# Redesigning a nanobody against a Bacillaceae monooxygenase

The starting design is a 119-residue nanobody modelled against a helix and nearby loops of an antibiotic biosynthesis monooxygenase from Bacillaceae.

Target sequence: MNVYIATGTLDFLKKIEKKYANEQMLAMLNENGAILLHETNGQTVFNEPRRFEVLESYGLLKKEGFVVMNNISVTNEGRPLFEHQFKQIAGTVVNTQGLTALRLLRPLSSNPYIIMTVWENKVLYQNWQSSNKTFDQLKVAFDGQHNIFTSVPNTNKYTIAEND

Starting nanobody: QVQLVESGGGLVQAGGSLRLSCTASGRDSSFNNDAWFRQAPGKEREFLATVSLSDGSTYYMDSVKGRFTISRDKGKNTVYLQMDSLKPEDTAVYYCTAVDSLRLMTLYWGQGTQVTVSS

The two are predicted to dock like this:
Amino acid sequence: MNVYIATGTLDFLKKIEKKYANEQMLAMLNENGAILLHETNGQTVFNEPRRFEVLESYGLLKKEGFVVMNNISVTNEGRPLFEHQFKQIAGTVVNTQGLTALRLLRPLSSNPYIIMTVWENKVLYQNWQSSNKTFDQLKVAFDGQHNIFTSVPNTNKYTIAEND
Amino acid sequence: QVQLVESGGGLVQAGGSLRLSCTASGRDSSFNNDAWFRQAPGKEREFLATVSLSDGSTYYMDSVKGRFTISRDKGKNTVYLQMDSLKPEDTAVYYCTAVDSLRLMTLYWGQGTQVTVSS
Repeated sequence: MNVYIATGTLDFLKKIEKKYANEQMLAMLNENGAILLHETNGQTVFNEPRRFEVLESYGLLKKEGFVVMNNISVTNEGRPLFEHQFKQIAGTVVNTQGLTALRLLRPLSSNPYIIMTVWENKVLYQNWQSSNKTFDQLKVAFDGQHNIFTSVPNTNKYTIAEND
Repeated sequence: QVQLVESGGGLVQAGGSLRLSCTASGRDSSFNNDAWFRQAPGKEREFLATVSLSDGSTYYMDSVKGRFTISRDKGKNTVYLQMDSLKPEDTAVYYCTAVDSLRLMTLYWGQGTQVTVSS
């Protein structure tokens, strides 16, 4: 199972989504633009997508909701530990109120991984985030501490573009 | 502040065994795993094994599976790496790590212990 992500205008991406209505596709947007996510065991329909393998998958991708993508760049040495540890974290998160889907996306290139969560709405995500206050902080010690992450994780948030 | 001290390294003949120890202090409840890494001269550091602090479950890389055993002593806040059937290729500095999974898997490292396997 793979995920392919394309960027573009919402109008253009919605035309692709409609053309491939039998495919599992998810158009979404924020202040910076729109993306179209394609989950498939087949080939991509995009010209130059970002390419991922799905390592963990919970829930169905509905055509509604609020999407959070945590972009995480990992050292080569840390990838096995990161993937193993995320599987344990995923098991604790999947029963969270308001969470409708979760994906761990491994890049087919070098980086980054994406942890994607889909929520019924932004408020339920914010409630969960508030009760897990330590999740948004990355501490990097320059004085001899070595982290498996190569940069500070960044977060993109989107609203799913509902059907017609 | 998290501190980790490795011990038990040394010189051993091929086919022999060593037991590494790592004592941790300063952890809070956000830490959920301990792990071992190693770095051979001129090579990148590599992950070897991890153990869960909650249920004791383990995970091993294929290169050491069946030869190395990670374990912990809850009462002494200590993690071990039992290394059997040692090969010259196992010569490296071995590092203990504490894993804070709630803080995006931040790792805290010891200073390392040298293991040298003679042919």

Numbering runs sequentially along each chain, without an antibody scheme. All structures and binding effects here are computed, not measured.

The binder's CDR1 loop hydrogen-bonds to target Gln85 through Asn32 and Asn33, while its Phe37, Phe47 and Thr50 surround target Leu81. In CDR3, binder Leu104, Met105 and Leu107 cover a hydrophobic patch that includes target Phe82, Ile148 and Phe149. Each round makes replacements in the parent, the best binder so far.

## L102I, M105Y, T106H

How do L102I, M105Y and T106H affect recognition of the target?

Predicted recognition suffers, and the parent stays. The variant cannot be placed reliably, so contacts offer no explanation. Rigid tyrosine may fit poorly where binder Met105 meets target Phe82 and Phe149, but its effect is not isolated.

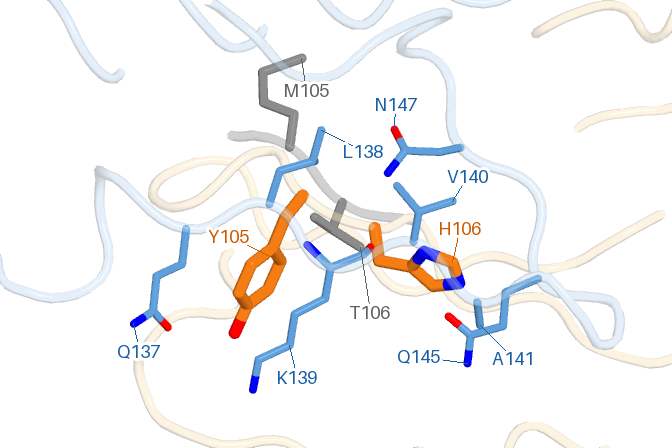
M105Y and T106H are overlaid on the parent's pose near target Leu138, Lys139 and Asn147, with old side chains gray, new ones orange and target residues blue. Throughout, dashed lines are the polar contacts of just the one model drawn; some don't hold up in repeat predictions, and the text doesn't count them.

## S101L, L102R, M105L

True or false: with S101L, L102R and M105L, the nanobody binds less well than its parent.

False; predicted binding is about equal, and the parent stays. Binder Leu101 adds contact with target Gln85, while Arg102 remains peripheral. Binder Leu105 keeps methionine's partners except target Leu81, suggesting that another aliphatic side chain can serve here.

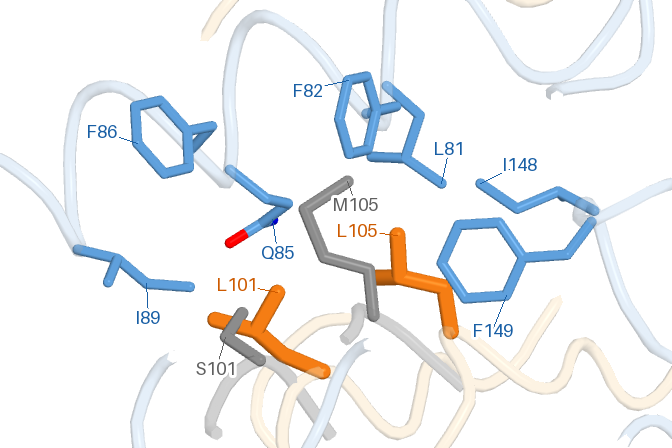
M105L and S101L are shown with target Phe82, Gln85 and Ile89.

## N32L, L107V

Are N32L and L107V expected to enhance or reduce affinity?

They are expected to reduce it, and are dropped. Leucine cannot make binder Asn32's side-chain hydrogen bond to target Gln85, and valine has less reach toward target Leu81 and Ile148. Without a dependable pose, either explanation is conjecture.

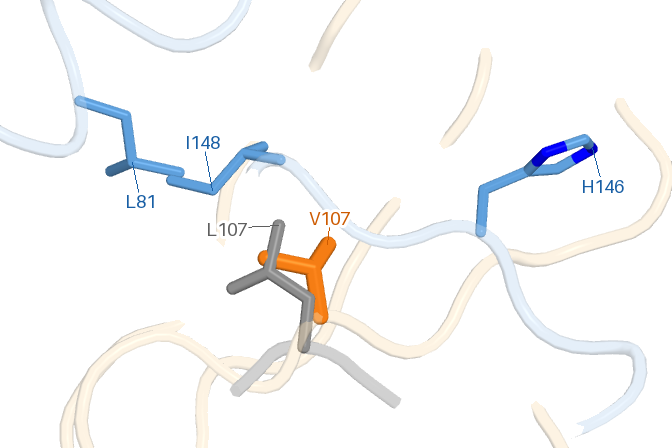
L107V is shown with target Leu81, His146 and Ile148.

## L104Y, L107H

Would L104Y and L107H hurt how the binder sticks?

Yes, they are predicted to hurt, so the parent stays. Binder Tyr104 gives up leucine's packing against target Leu138, Phe149 and Pro153, and binder His107 keeps target Ile148 but loses Leu81. These more polar rings plausibly suit the oily surface less well.

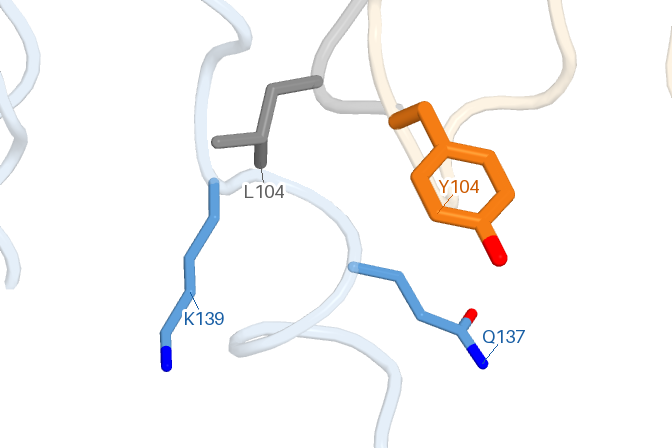
L104Y appears near target Gln137 and Lys139, with the parent overlaid on the new pose.

## R103K, L107I

What do R103K and L107I do to recognition?

It looks essentially the same in the prediction, and neither is kept. Binder Lys103 rests more fully against target Gln137, while binder Ile107 retains target Ile148 without Leu81. Both replacements conserve side-chain character, which may explain the tie.

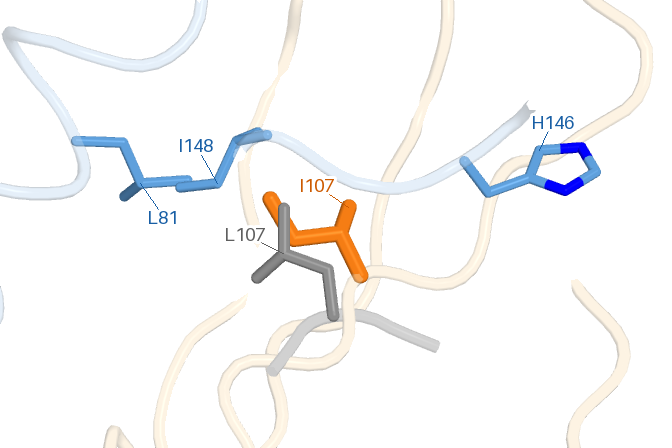
L107I is drawn beside target Leu81, His146 and Ile148.

## Y59G, L102M, T106S

True or false: Y59G, L102M and T106S weaken binding.

True; predicted binding is far worse, and the parent stays. Glycine removes the binder ring lying against target His84, whereas the other two replaced residues only graze the target. That makes Y59G a suspect, though no reliable pose is available to check.

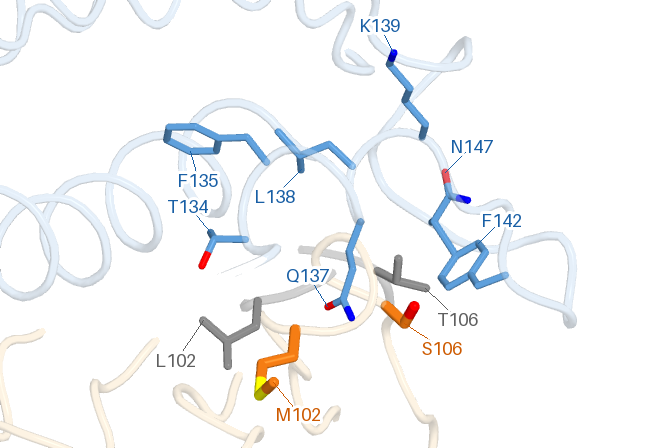
T106S and L102M are shown near target Thr134, Lys139 and Asn147.

## N33G, R103G, L107V

Should N33G, R103G and L107V raise or lower affinity?

They are expected to raise it, and this becomes the parent. Binder Gly33 gives up a hydrogen bond to target Gln85, and binder Gly103 skims target Gln85, Ile148 and Phe149. Binder Val107 now lies against target His146, with a hydrogen bond between their backbones. The flexible glycines may let the loops settle differently; L107V also appeared in a losing pair, so context seems to matter.

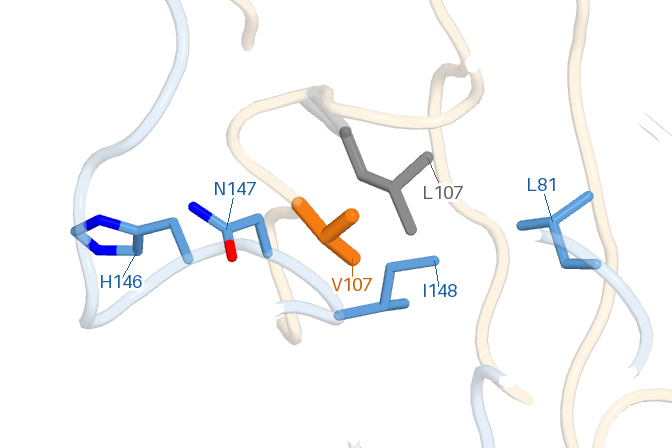
L107V appears with target Leu81, His146, Asn147 and Ile148.

## D100S, S101P, L102R

Would D100S, S101P and L102R loosen the binder's hold?

No, they are predicted to help, and all three carry forward. Local contacts do not explain it: binder position 100 loses a backbone hydrogen bond to target Gln85, and Arg102 loses leucine's packing on target Ile89 and Thr134. Elsewhere, binder Thr50 and Ser54 gain hydrogen bonds to target Gln85 and Gln88, respectively. Perhaps a reshaped CDR3 lets CDR2 sit better.

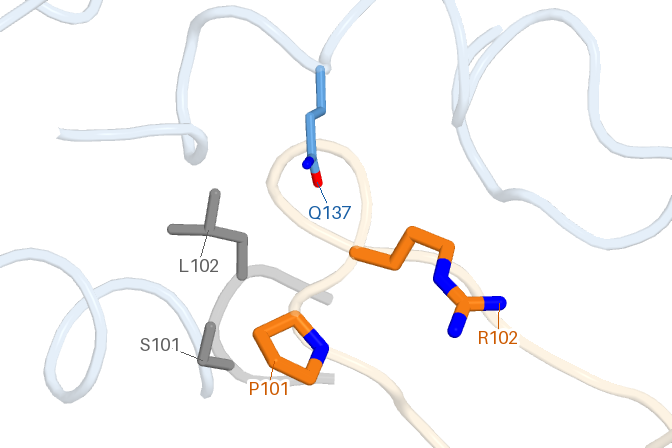
L102R and S101P appear near target Gln137, with the parent overlaid on the new pose.

## N32L, T50S

How does recognition respond to N32L and T50S?

Predicted recognition improves, giving a new parent. Where binder Asn32 only brushed target Gln85, leucine nestles against target Gln85, Gln88 and Ile89, and its backbone hydrogen-bonds to Gln88. The smaller binder Ser50 switches its hydrogen bond to target His84, while binder Val51, Ser52 and Ser54 gain bonds to the helix. Nonpolar packing and a closer polar fit may reinforce each other.

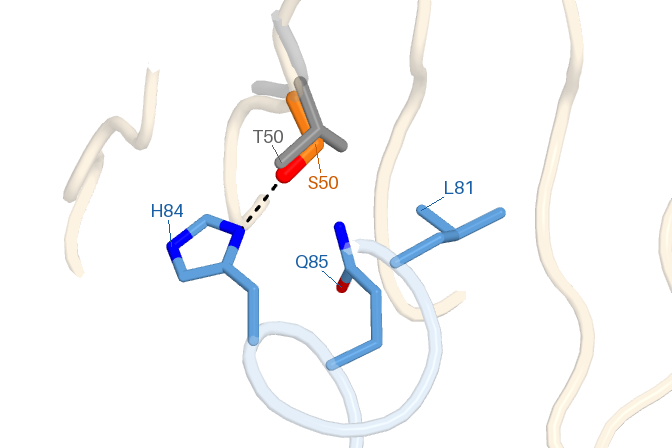
T50S is shown with target Leu81, His84 and Gln85.

## S52T, L53F, S57T

True or false: with S52T, L53F and S57T, binding falls below the parent's.

False; it is predicted to hold about level, and the parent stays. Binder Thr52 trades a hydrogen bond to target Gln88 for packing, and binder Phe53 hardly engages. Binder Thr57 retains a hydroxyl and the bond to target His84.

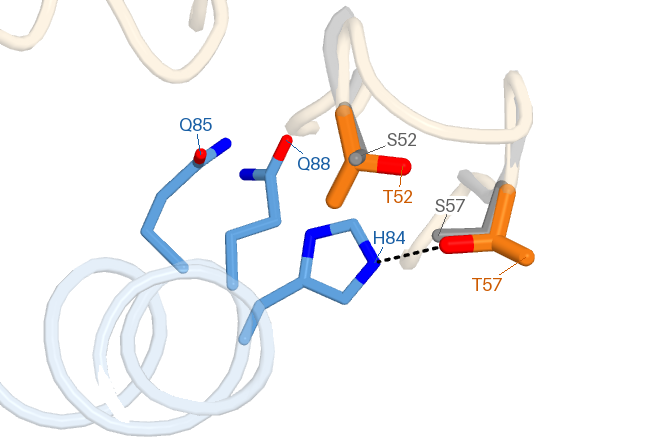
S52T and S57T appear beside target His84, Gln85 and Gln88.

## S50T, S52N, L104W

Are S50T, S52N and L104W expected to enhance or reduce affinity?

Neither is expected, so the parent stays. The amide-bearing binder Asn52 hydrogen-bonds to target His84, Gln85 and Gln88, and binder Thr50 to Gln85. Bulky binder Trp104 reaches target Phe86 and Trp128 but leaves Leu138 and Phe149. Backbone bonds lost at binder positions 51, 54 and 104 may offset the gains.

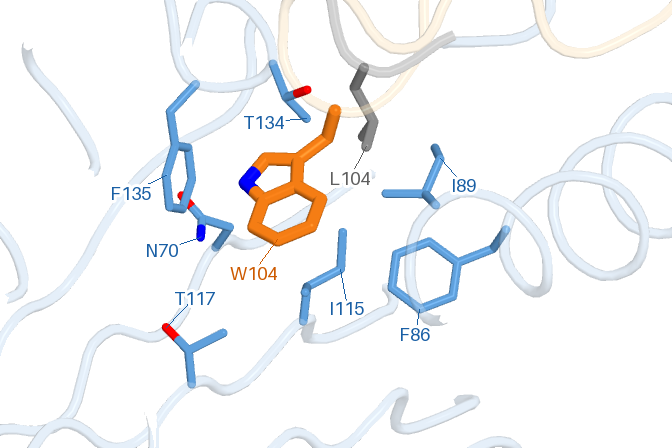
L104W is shown among target Phe86, Ile89, Ile115 and Phe135.

## A35V, S52T, Y59I

Would A35V, S52T and Y59I hurt binding?

No real effect is predicted, and none is kept. Binder Val35 still touches target Leu81, and binder Thr52 again swaps a hydrogen bond for packing. Binder Ile59 covers target Pro80 and His84 as tyrosine does, suggesting that an aromatic ring is optional there.

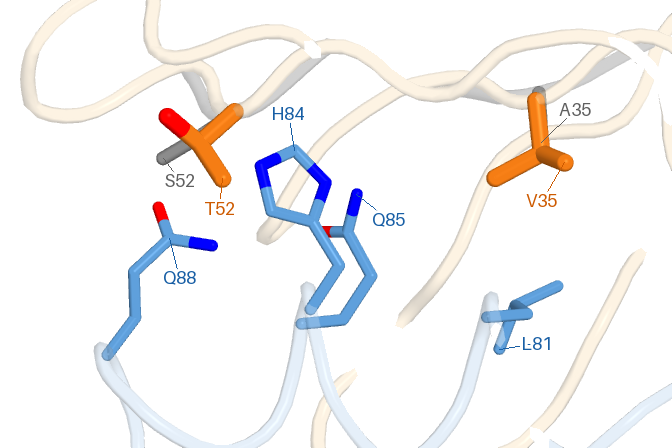
S52T and A35V are drawn with target Leu81, His84 and Gln88.

## S50V, S52Q, M105Q

What is the effect of S50V, S52Q and M105Q on recognition?

Predicted recognition suffers greatly, and the parent stays. Binder Val50 has no hydroxyl for target His84, and binder Gln52 moves its hydrogen bond from target Gln88 to Gln85. Binder Gln105 loses target Ile148 and sets a polar amide against target Phe82 and Phe149, probably at a cost. Binder Leu32 also loses contacts, so the blame may be shared.

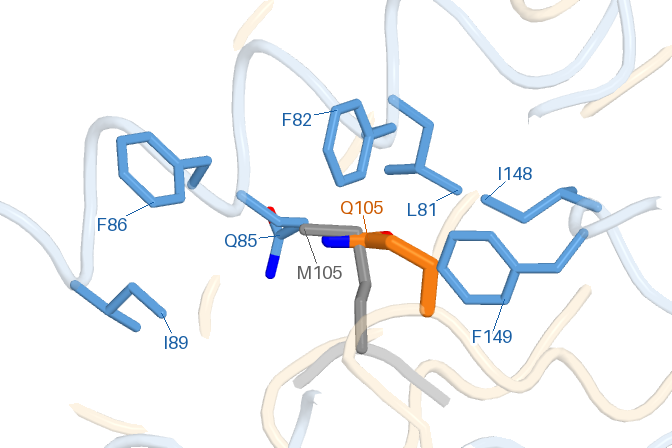
M105Q is shown among target Phe82, Ile148 and Phe149.

## L32I, G33S, S50T

True or false: L32I, G33S and S50T leave the nanobody binding less well.

True, by prediction, so the parent stays. Binder Ser33 gains a hydrogen bond to target Gln85, but binder Ile32 loses target Gln88, and binder Thr50 no longer hydrogen-bonds to target His84. Three other CDR2 hydrogen bonds disappear. Isoleucine's branch near the backbone may disturb the fit, though it is not tested alone.

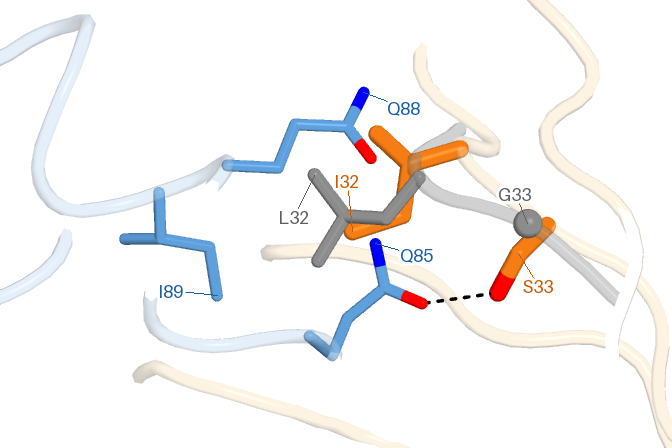
L32I and G33S appear with target Gln85, Gln88 and Ile89.

## L32N, S50T, L53W

Should L32N, S50T and L53W strengthen or weaken affinity?

They are expected to weaken it sharply, and are dropped. Binder Asn32 bonds to the backbone of target Gln85 but leaves Gln88, and binder Trp53 finds no lasting partner. Binder Ser52 and Ser54 each lose a hydrogen bond to target Gln88, a plausible cost. S50T also occurred in a tie, making it an unlikely sole cause.

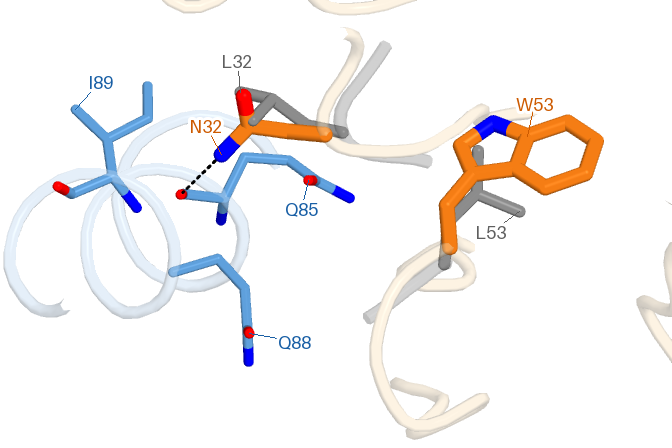
L32N and L53W are shown with target Gln85, Gln88 and Ile89.

## L53H, M105F

Would L53H and M105F hurt how the binder sticks?

Yes, they are predicted to hurt badly, and the parent stays. Binder His53 remains marginal. Binder Phe105 adds target Leu81 and Ile89 to methionine's partners, but neighbouring binder Leu104 loses target Ile72 and Ile115. The rigid ring may gain its contacts by displacing that neighbour.

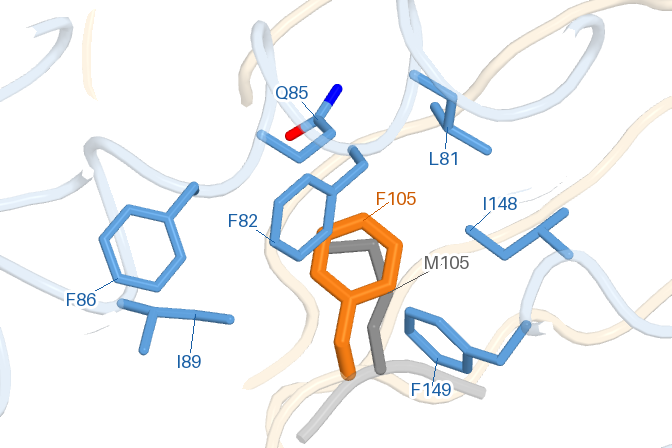
M105F is drawn among target Leu81, Phe82, Ile89 and Phe149.

## S52H, S54D, Y59H

How do S52H, S54D and Y59H change recognition?

Predicted recognition suffers severely, and the parent stays. The binder adopts a different pose, with positions 52 and 54 losing their hydrogen bonds to target Gln88 and position 59 leaving target Pro80 and His84. Binder Asp54 lands near target Asp143, where like charges probably repel.

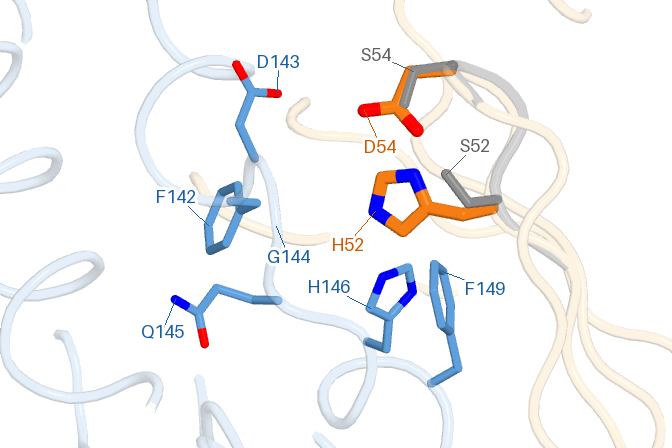
S52H and S54D appear near target Asp143 and Phe149, with the parent overlaid on the new pose.

## The resulting design and the target's preferences

The best design comes from the N32L and T50S round and also carries N33G, D100S, S101P, L102R, R103G and L107V. It is predicted to bind far better than the start, with a confidently modelled interface.

Final nanobody: QVQLVESGGGLVQAGGSLRLSCTASGRDSSFLGDAWFRQAPGKEREFLASVSLSDGSTYYMDSVKGRFTISRDKGKNTVYLQMDSLKPEDTAVYYCTAVSPRGLMTVYWGQGTQVTVSS

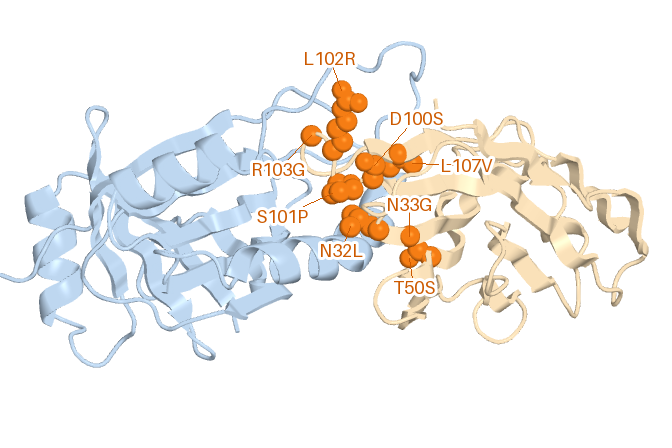
The final complex shows the target in pale blue and the binder in pale orange, with side chains that differ from the start as orange spheres.

Along the target helix, the predictions favor binder Leu32 against target Gln85, Gln88 and Ile89, and compact polar residues at binder positions 50, 52, 54 and 57 to hydrogen-bond with target His84 and Gln88. Binder position 59 appears to need enough bulk to cover target Pro80 and His84.

On the hydrophobic patch, they favor binder Leu104, Met105 and Val107, with Trp104 and Leu105 each tolerated in one combination. In the binder framework, Phe37 and Phe47 cover target Leu81, Arg45 forms a salt bridge with target Glu77, and Trp109 holds target His146.

Because replacements always came in groups, the warnings are inferences. The predictions argue against aromatic residues or glutamine at binder position 105, glycine at 59, aspartate at 54, and combinations that dismantle the hydrogen bonds around target Gln88.